The target was a bacterial protein with a putative pyridoxamine 5'-phosphate oxidase domain, and the sequence used may cover just that domain.

Target sequence: MRDMTEKEIRDLIEDWTWGTIIAVDDGKPYAIEVSYGSDEKNIYCGSRPNGKMAKILRKNPEIIFKICDADKFYPNWRGVSVFAKAEILSKKENIMYGIRQIAKRVIYGAKRINRSEEEFLKIGERMAAKPEAGNALRIPIEKFTGRINK

The site combined hydrophobic helical residues (I102, V106, I113, F120, I123), strand residues (W18, Y30, I32, E33, S35) and several arginines (R48, R112, R115, R126). A 91-residue minibinder lay against it, mainly through its first helix, the following loop and the start of its second helix.

Starting binder: SREELEENLVLEAVFLAHMYVLMAEMSFPAFMSDIFSVVMEVIENGEIGDVDELLEEYAEEFREDFGDDEELLEEFLEEFKQILENYLKKR

Structure prediction before any mutation:
Amino acid sequence: MRDMTEKEIRDLIEDWTWGTIIAVDDGKPYAIEVSYGSDEKNIYCGSRPNGKMAKILRKNPEIIFKICDADKFYPNWRGVSVFAKAEILSKKENIMYGIRQIAKRVIYGAKRINRSEEEFLKIGERMAAKPEAGNALRIPIEKFTGRINK
Amino acid sequence: SREELEENLVLEAVFLAHMYVLMAEMSFPAFMSDIFSVVMEVIENGEIGDVDELLEEYAEEFREDFGDDEELLEEFLEEFKQILENYLKKR
């Protein structure tokens, strides 16, 4: 068991597809698991329009984004924490870019099944049409830690 | 091949899960677990004849996943049904 290097942390963020947003809801913890995409600078995810996460983040944007890759019997595991102020995206170009990063993460096999990122882009258009719903999120990858057990 | 067809069903299910979780507030691993329970039953049980009956067996689990968002739940179930029926036609 040891600390992960920065490269190992960034590789896990790039390689994984879902994690946990841990937020502060009026002084109490709140957590929800989300799917995500990423580039070198940011994690992108969505949530329910006008949902509890949007209400929480408007009051306090501080979160931990947690990625856990662990076996049920945990002989091998990796855990990454990203500490950030989550950003609710409002401009269409930013929302659509974020959705594209999520779609790229998921569509690796999609050509085999005749699926494309266009289906995700339709979701992005819905988000962009009502940006006040607060359901398109960007999480900067600036402060992070990681632990690994081989 | 049969392995390829099963793998494509899994990929379809994963694709669908990532689409719907973007519009929801739910536990993604719980949602994936519920989806894969249905997928595995379809793959393993050669006598599945009615996808609506199968999805009804899991209705409470999916309702818990989607909570009060009944419209989104119904959209998901219709697409999931199509994916399952397409697989059953081909096997």
């Amino acid at each position: 068991m040891r600390d992960m290097t920065e490269k190992e942390i960034r590789d896990l963020i790039e390689d994984w597809t879902w994690g946990t947003i841990i937020a502060v809801d009026d002084g109490k913890p709140y957590a929800i698991e989300v799917s995500y995409g990423s580039d070198e600078k940011n994690i992108y995810c969505g949530s329910r329009p006008n949902g509890k996460m949007a209400k929480i983040l408007r009051k306090n944007p501080e979160i931990i984004f947690k990625i856990c890759d662990a076996d049920k019997f945990y002989p091998n595991w990796r855990g990454v924490s990203v500490f950030a102020k989550a950003e609710i995206l409002s401009k269409k170009e930013n929302i659509m870019y974020g959705i594209r990063q999520i779609a790229k993460r998921v569509i690796y096999g999609a050509k085999r099944i005749n699926r494309s990122e266009e289906e995700f882009l339709k979701i992005g258009e819905r988000m962009a049409a009502k940006p006040e719903a607060g359901n398109a999120l960007r999480i900067p990858i600036e402060k992070f830690t990681g632990r690994i057990n081989k | 091949s049969r392995e390829e067809l099963e793998e494509n069903l899994v990929l379809e299910a994963v694709f669908l899960a990532h689409m719907y979780v973007l519009m929801a507030e739910m536990s993604f691993p719980a949602f994936m677990s519920d989806i894969f329970s249905v997928v595995m039953e379809v793959i393993e049980n050669g006598e599945i004849g009615d996808v609506d009956e199968l999805l009804e067996e899991y209705a409470e689990e999916f309702r818990e996943d989607f909570g009060d968002d009944e419209e989104l739940l119904e959209e998901f179930l219709e697409e999931f049904k199509q994916i399952l029926e397409n697989y059953l036609k081909k096997r």

All structures and binding outcomes here came from computation, not from measurement. Each mutant was built on the current lead, the best design up to that point, and compared with it.

## Mutant 1: E79K

E79K was predicted to be neutral. Binder E79, on helix 4, had sat near the like-charged target E119. Lysine removed that pairing but found no lasting partner, and binder A24 lost its backbone hydrogen bond to target R48. Relieving the possible repulsion apparently brought no net benefit, so the starting design stayed the current lead.

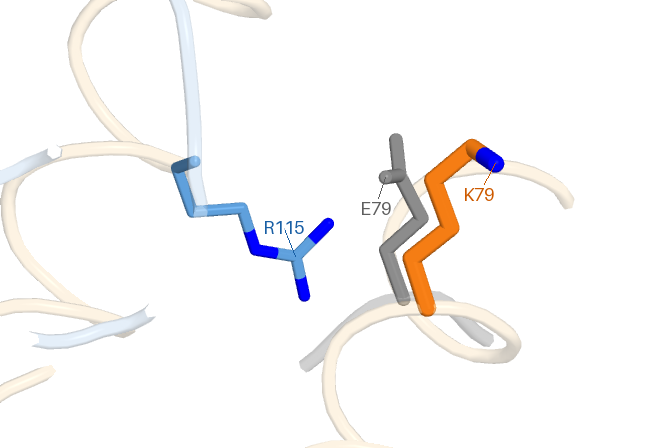
Binder replacement E79K near target R115, with the old side chain in gray, the new one in orange and target residues in blue. In every panel, a dashed line is a polar contact in that particular model; the text counts only contacts that most of the models share.

## Mutant 2: F15G/H18F

F15G/H18F was expected to reduce affinity and was dropped. On binder helix 1, F15 had rested against target A110, R115, E119 and F120, while H18 hydrogen-bonded to target S35 and touched T17, V106 and F120. The mutant could not be placed reliably on the target. Glycine removes a large packing surface and destabilizes helices, and phenylalanine cannot make histidine's hydrogen bond, so either could have been responsible.

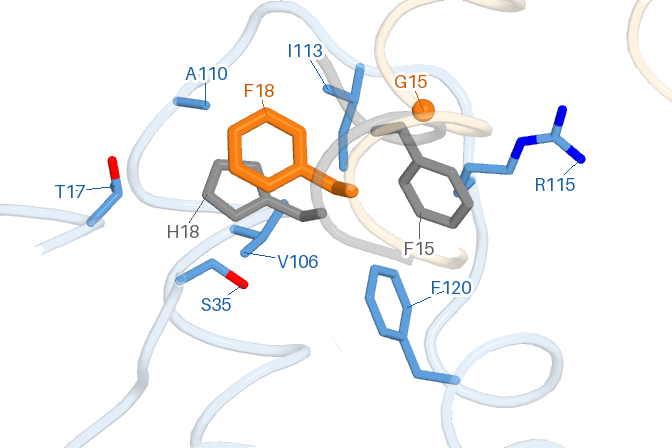
F15G and H18F among target residues including S35, V106, A110 and F120.

## Mutant 3: E4D/E12K/F15M/F28H

E4D/E12K/F15M/F28H gave a predicted loss and was not kept. Binder E4 had only grazed target R112, but E12 had formed a salt bridge with target R115, and binder F28, on helix 2, had leaned on target W18 and E33. The new binding mode was uncertain. Lysine facing an arginine, or the replacement of two phenylalanines, might have hurt, but the effects could not be separated.

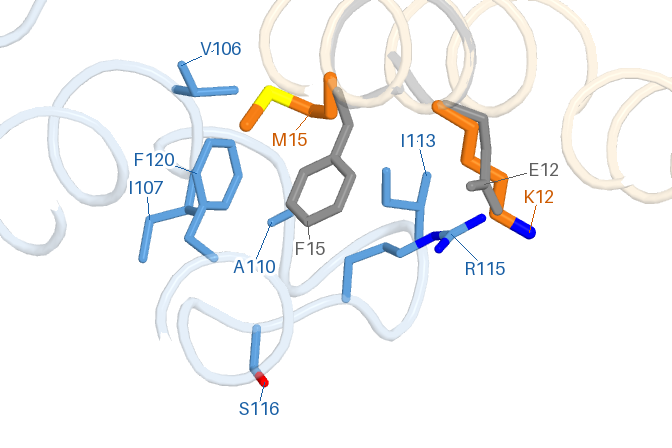
F15M and E12K, overlaid on the earlier design's pose, near target A110, I113, R115 and F120.

## Mutant 4: E12Q/F28D

E12Q/F28D was predicted to be harmful, leaving the current lead unchanged. No dependable complex emerged. Glutamine removed the charge that binder E12 had offered target R115, while aspartate put a small acid where binder F28 had met target W18 and the acidic E33. The latter looked the poorer chemical match, though it was not tested alone.

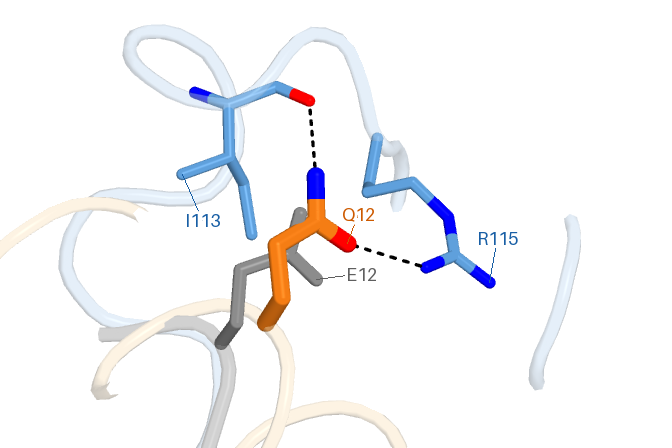
E12Q beside target I113 and R115.

## Mutant 5: L22M/M23F/E25I/M26L

L22M/M23F/E25I/M26L was predicted to be deleterious and was set aside. Binder L22 had nestled against target I102, F120 and I123, and binder M23 against I123 and R126. In the binder's loop, M26 made little contact, but E25 hydrogen-bonded to target Y30 and the backbone of K52 and M53. Isoleucine cannot make those side-chain bonds, a plausible cost, although the model was too uncertain to show what happened.

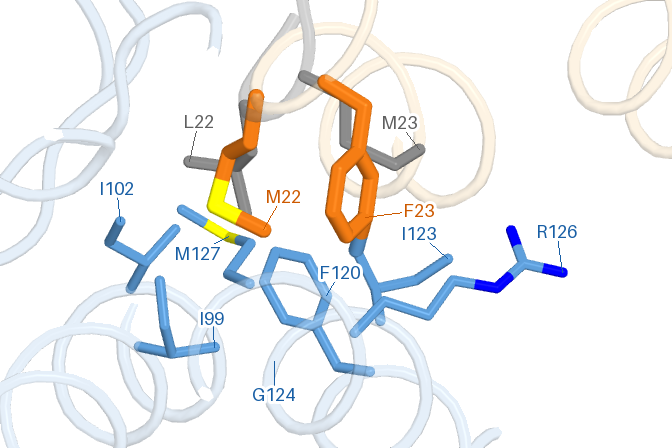
L22M and M23F near target I102, F120, I123 and R126.

## Mutant 6: L11V/E12R

For L11V/E12R the prediction was a loss, and the current lead held. Binder L11 had lain against target R112 and I113. Valine is shorter and less suited to a helix, and arginine at binder position 12 would face the positive target R115. Both were possible explanations, with no trustworthy placement to decide between them.

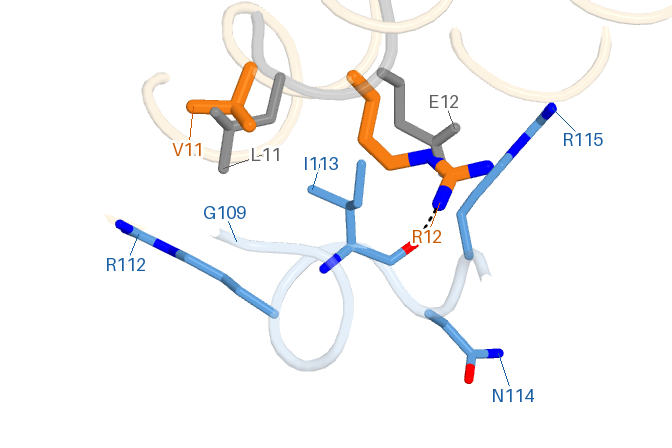
L11V and E12R next to target R112, I113 and R115.

## Mutant 7: A24I

A24I was predicted to be helpful and became the current lead. In the binder's loop, A24 had made a backbone hydrogen bond to target R48, whereas isoleucine only brushed S47 and R48. Meanwhile, binder F28 gained a backbone hydrogen bond to target E33. The local contacts did not explain the gain, though the branched side chain may have favored a useful loop shape.

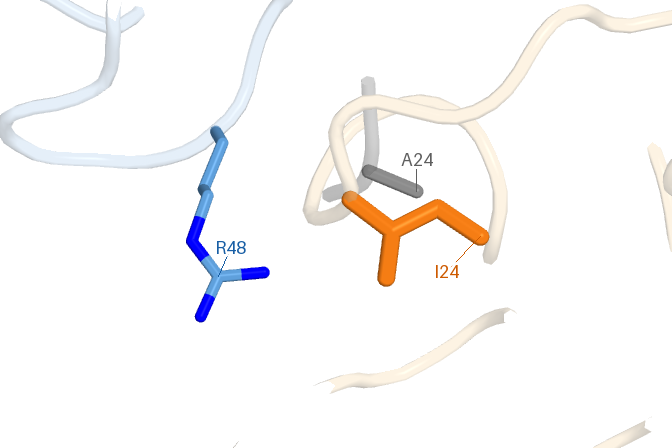
A24I alongside target R48.

## Mutant 8: E4P/E25P

E4P/E25P was expected to reduce affinity and was discarded. Binder position 4 gave up only a faint contact with target R112. At binder position 25, proline lost the hydrogen bonds to target Y30 and the K52 backbone, along with packing on I32 and K52, and just grazed R48. Binder S27 also lost its hydrogen bond to target E33. The disrupted loop was the likelier cause.

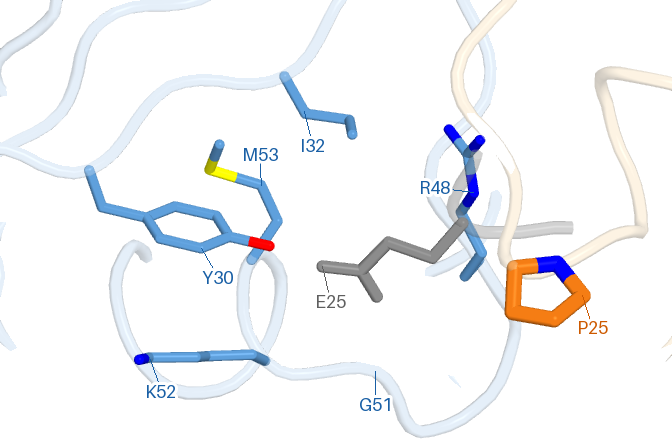
E25P with target Y30, I32, R48, K52 and M53.

## Mutant 9: N8D/E12G/V14N/V21T

N8D/E12G/V14N/V21T brought a large predicted gain and took over as the current lead. All four replacements lay on binder helix 1. D8 turned a hydrogen bond with target R112 into a salt bridge and still packed on I113. G12 gave up the salt bridge to target R115, N14 lightly touched target V106 and Y108, and T21 stayed in marginal contact with target S35.

Binder E4 also gained a backbone hydrogen bond with target R112, and binder L11 shifted from R112 toward Y108 and G109. Better charge pairing and a resettled helix were plausible reasons, but no single replacement could be credited. The E12 salt bridge was evidently dispensable in this combination.

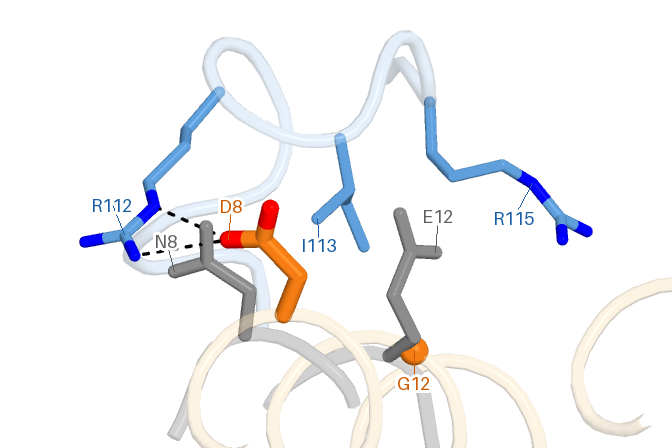
N8D and E12G facing target R112, I113 and R115.

## Mutant 10: L72F

L72F was predicted to be strongly deleterious and was rejected. Binder L72, on helix 4, had scarcely reached target R126, while phenylalanine packed against it. The added contact did not account for the loss, though the ring may have crowded the arginine or disturbed the binder's own packing.

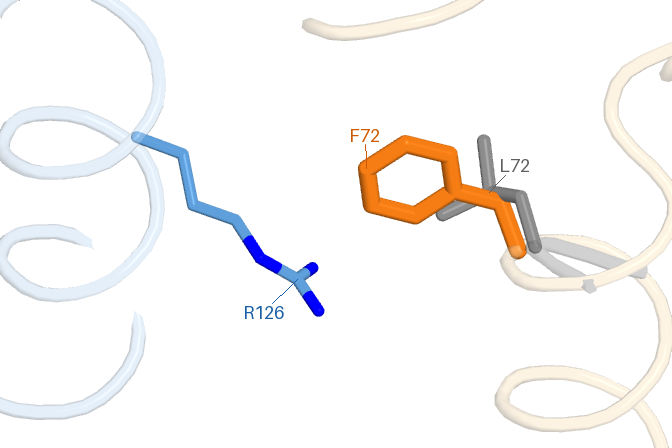
L72F next to target R126.

## Mutant 11: M26T/E79D

M26T/E79D was expected to enhance affinity and was carried forward as the current lead. Binder T26, like methionine, only skimmed target I32 and E33. Binder D79 kept the salt bridge that E79 had by then formed with target R115, and remained near E119. The new contacts arose elsewhere: binder M23 reached target P49 and M127, and binder E25 packed on target M53. That suggested an indirect improvement in fit, from either replacement or both.

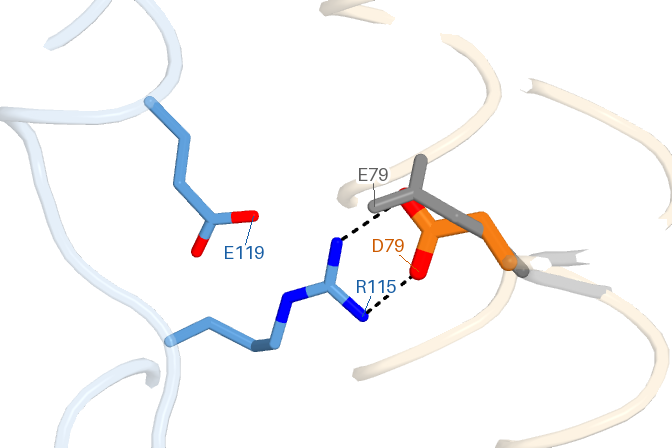
E79D near target R115 and E119.

## Mutant 12: E25D/F62H

E25D/F62H produced a large predicted loss and was not adopted. Binder position 62, on helix 3, had no persistent target contact with either side chain. Binder D25 kept only the packing on target R48, losing the hydrogen bonds to Y30 and the K52 and M53 backbone. Binder I24 also lost its backbone bond to target R48, which the current lead had regained. The shortened acid was the natural suspect, although histidine could have disturbed the binder's fold.

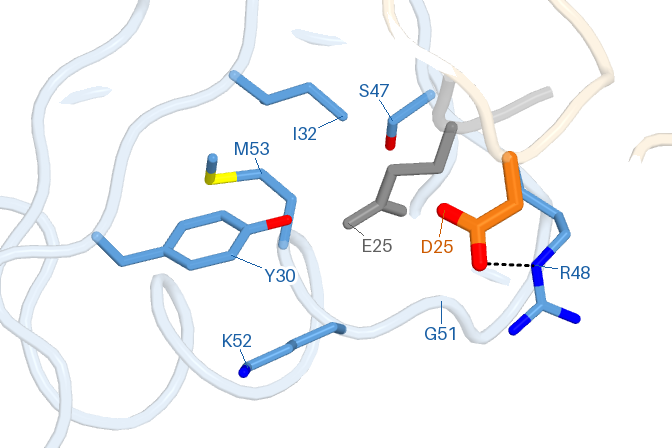
E25D among target Y30, I32, R48, K52 and M53.

## Mutant 13: E25D

E25D alone was predicted to be very harmful, so the current lead stood. Binder D25 again kept only target R48, while binder I24 lost its bond to R48, and binder S27 and F28 lost contacts with target E33. F62H was therefore not needed for a large loss. Aspartate has glutamate's charge but one methylene fewer, which suggested that reaching target Y30 and the backbone NH groups mattered more than charge alone.

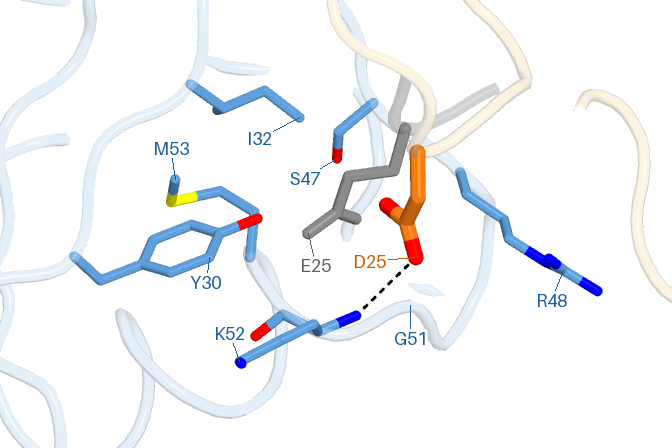
The single replacement E25D with target Y30, R48, K52 and M53.

## Mutant 14: L11Y/F15L/L22M/L72M

L11Y/F15L/L22M/L72M was expected to reduce affinity sharply and went no further. Binder Y11 left target I113 for Y108 and G109. Binder L15 retained target R115 and F120 but lost I107, A110, S116 and E119. Binder M22 reached target G46 and I99 while losing I102 and the backbone bond to S47, and binder M72 pressed on target R126. Binder E25 also lost its hydrogen bond to target Y30. These hydrophobic swaps seemed to fit the surface less well, though the blame could not be assigned to one.

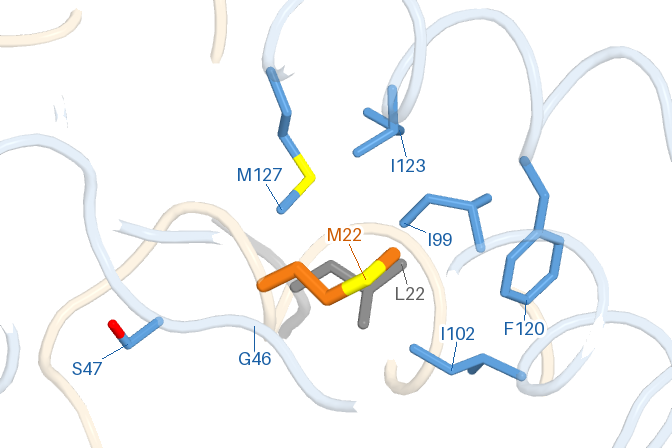
L22M surrounded by target G46, S47, I99, I102, F120 and I123.

## Mutant 15: E7K/E75D

E7K/E75D was predicted to be harmful and was not retained. Binder E7, on helix 1, had formed a salt bridge with target R112, and binder E75, on helix 4, one with target R126. K7 made no lasting contact, and the shorter D75 hardly reached R126. Losing both ion pairs probably contributed, and the hydrogen bonds from binder I24 and S27 to the target disappeared too.

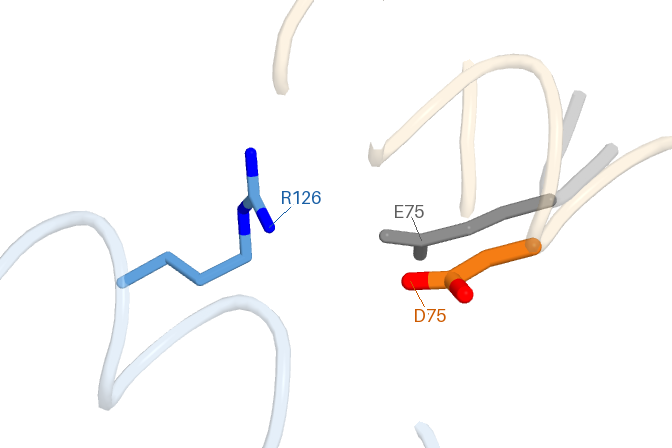
E75D opposite target R126.

## The final design

The best design overall was mutant 11, carrying N8D/E12G/V14N/V21T/A24I/M26T/E79D. Its interface was modelled with confidence, and it showed a large predicted gain over the start.

Final binder: SREELEEDLVLGANFLAHMYTLMIETSFPAFMSDIFSVVMEVIENGEIGDVDELLEEYAEEFREDFGDDEELLEEFLEDFKQILENYLKKR

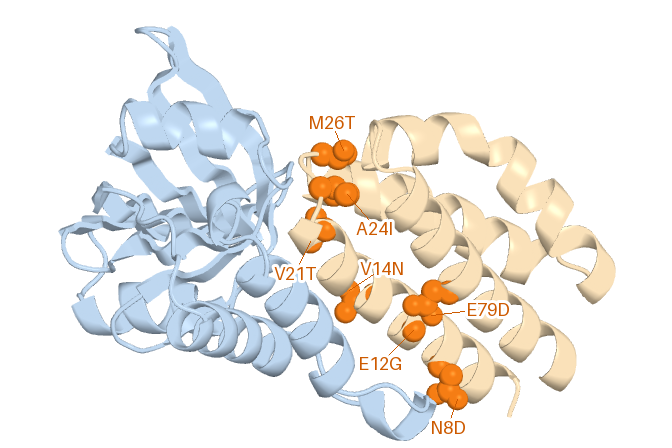
The whole final complex, with the target in pale blue, the binder in pale orange and side chains that differ from the start as orange spheres.

## What the target wanted

The predictions favored glutamate at binder position 25, long enough to hydrogen-bond to target Y30 and the K52 and M53 backbone. Around it, they favored isoleucine over alanine at 24, with S27, F28 and P29 meeting target E33 and the latter two also W18.

Along binder helix 1, the favored designs kept hydrophobic L11, F15, M19, L22 and M23 against the target surface around I102, I113, F120 and I123, with H18 bonding to target S35. Acids faced the target's arginines: binder E7 and D8 at R112, E75 at R126 and D79 at R115. Most of these preferences came from combined replacements, so their individual weights remained uncertain.

The clearest things to avoid, according to the predictions, were aspartate at binder position 25 and phenylalanine at 72, each strongly unfavorable alone. Mutants that replaced binder F15, L22 or F28, or put a positive charge at 7 or 12, also gave predicted losses, though always alongside other replacements.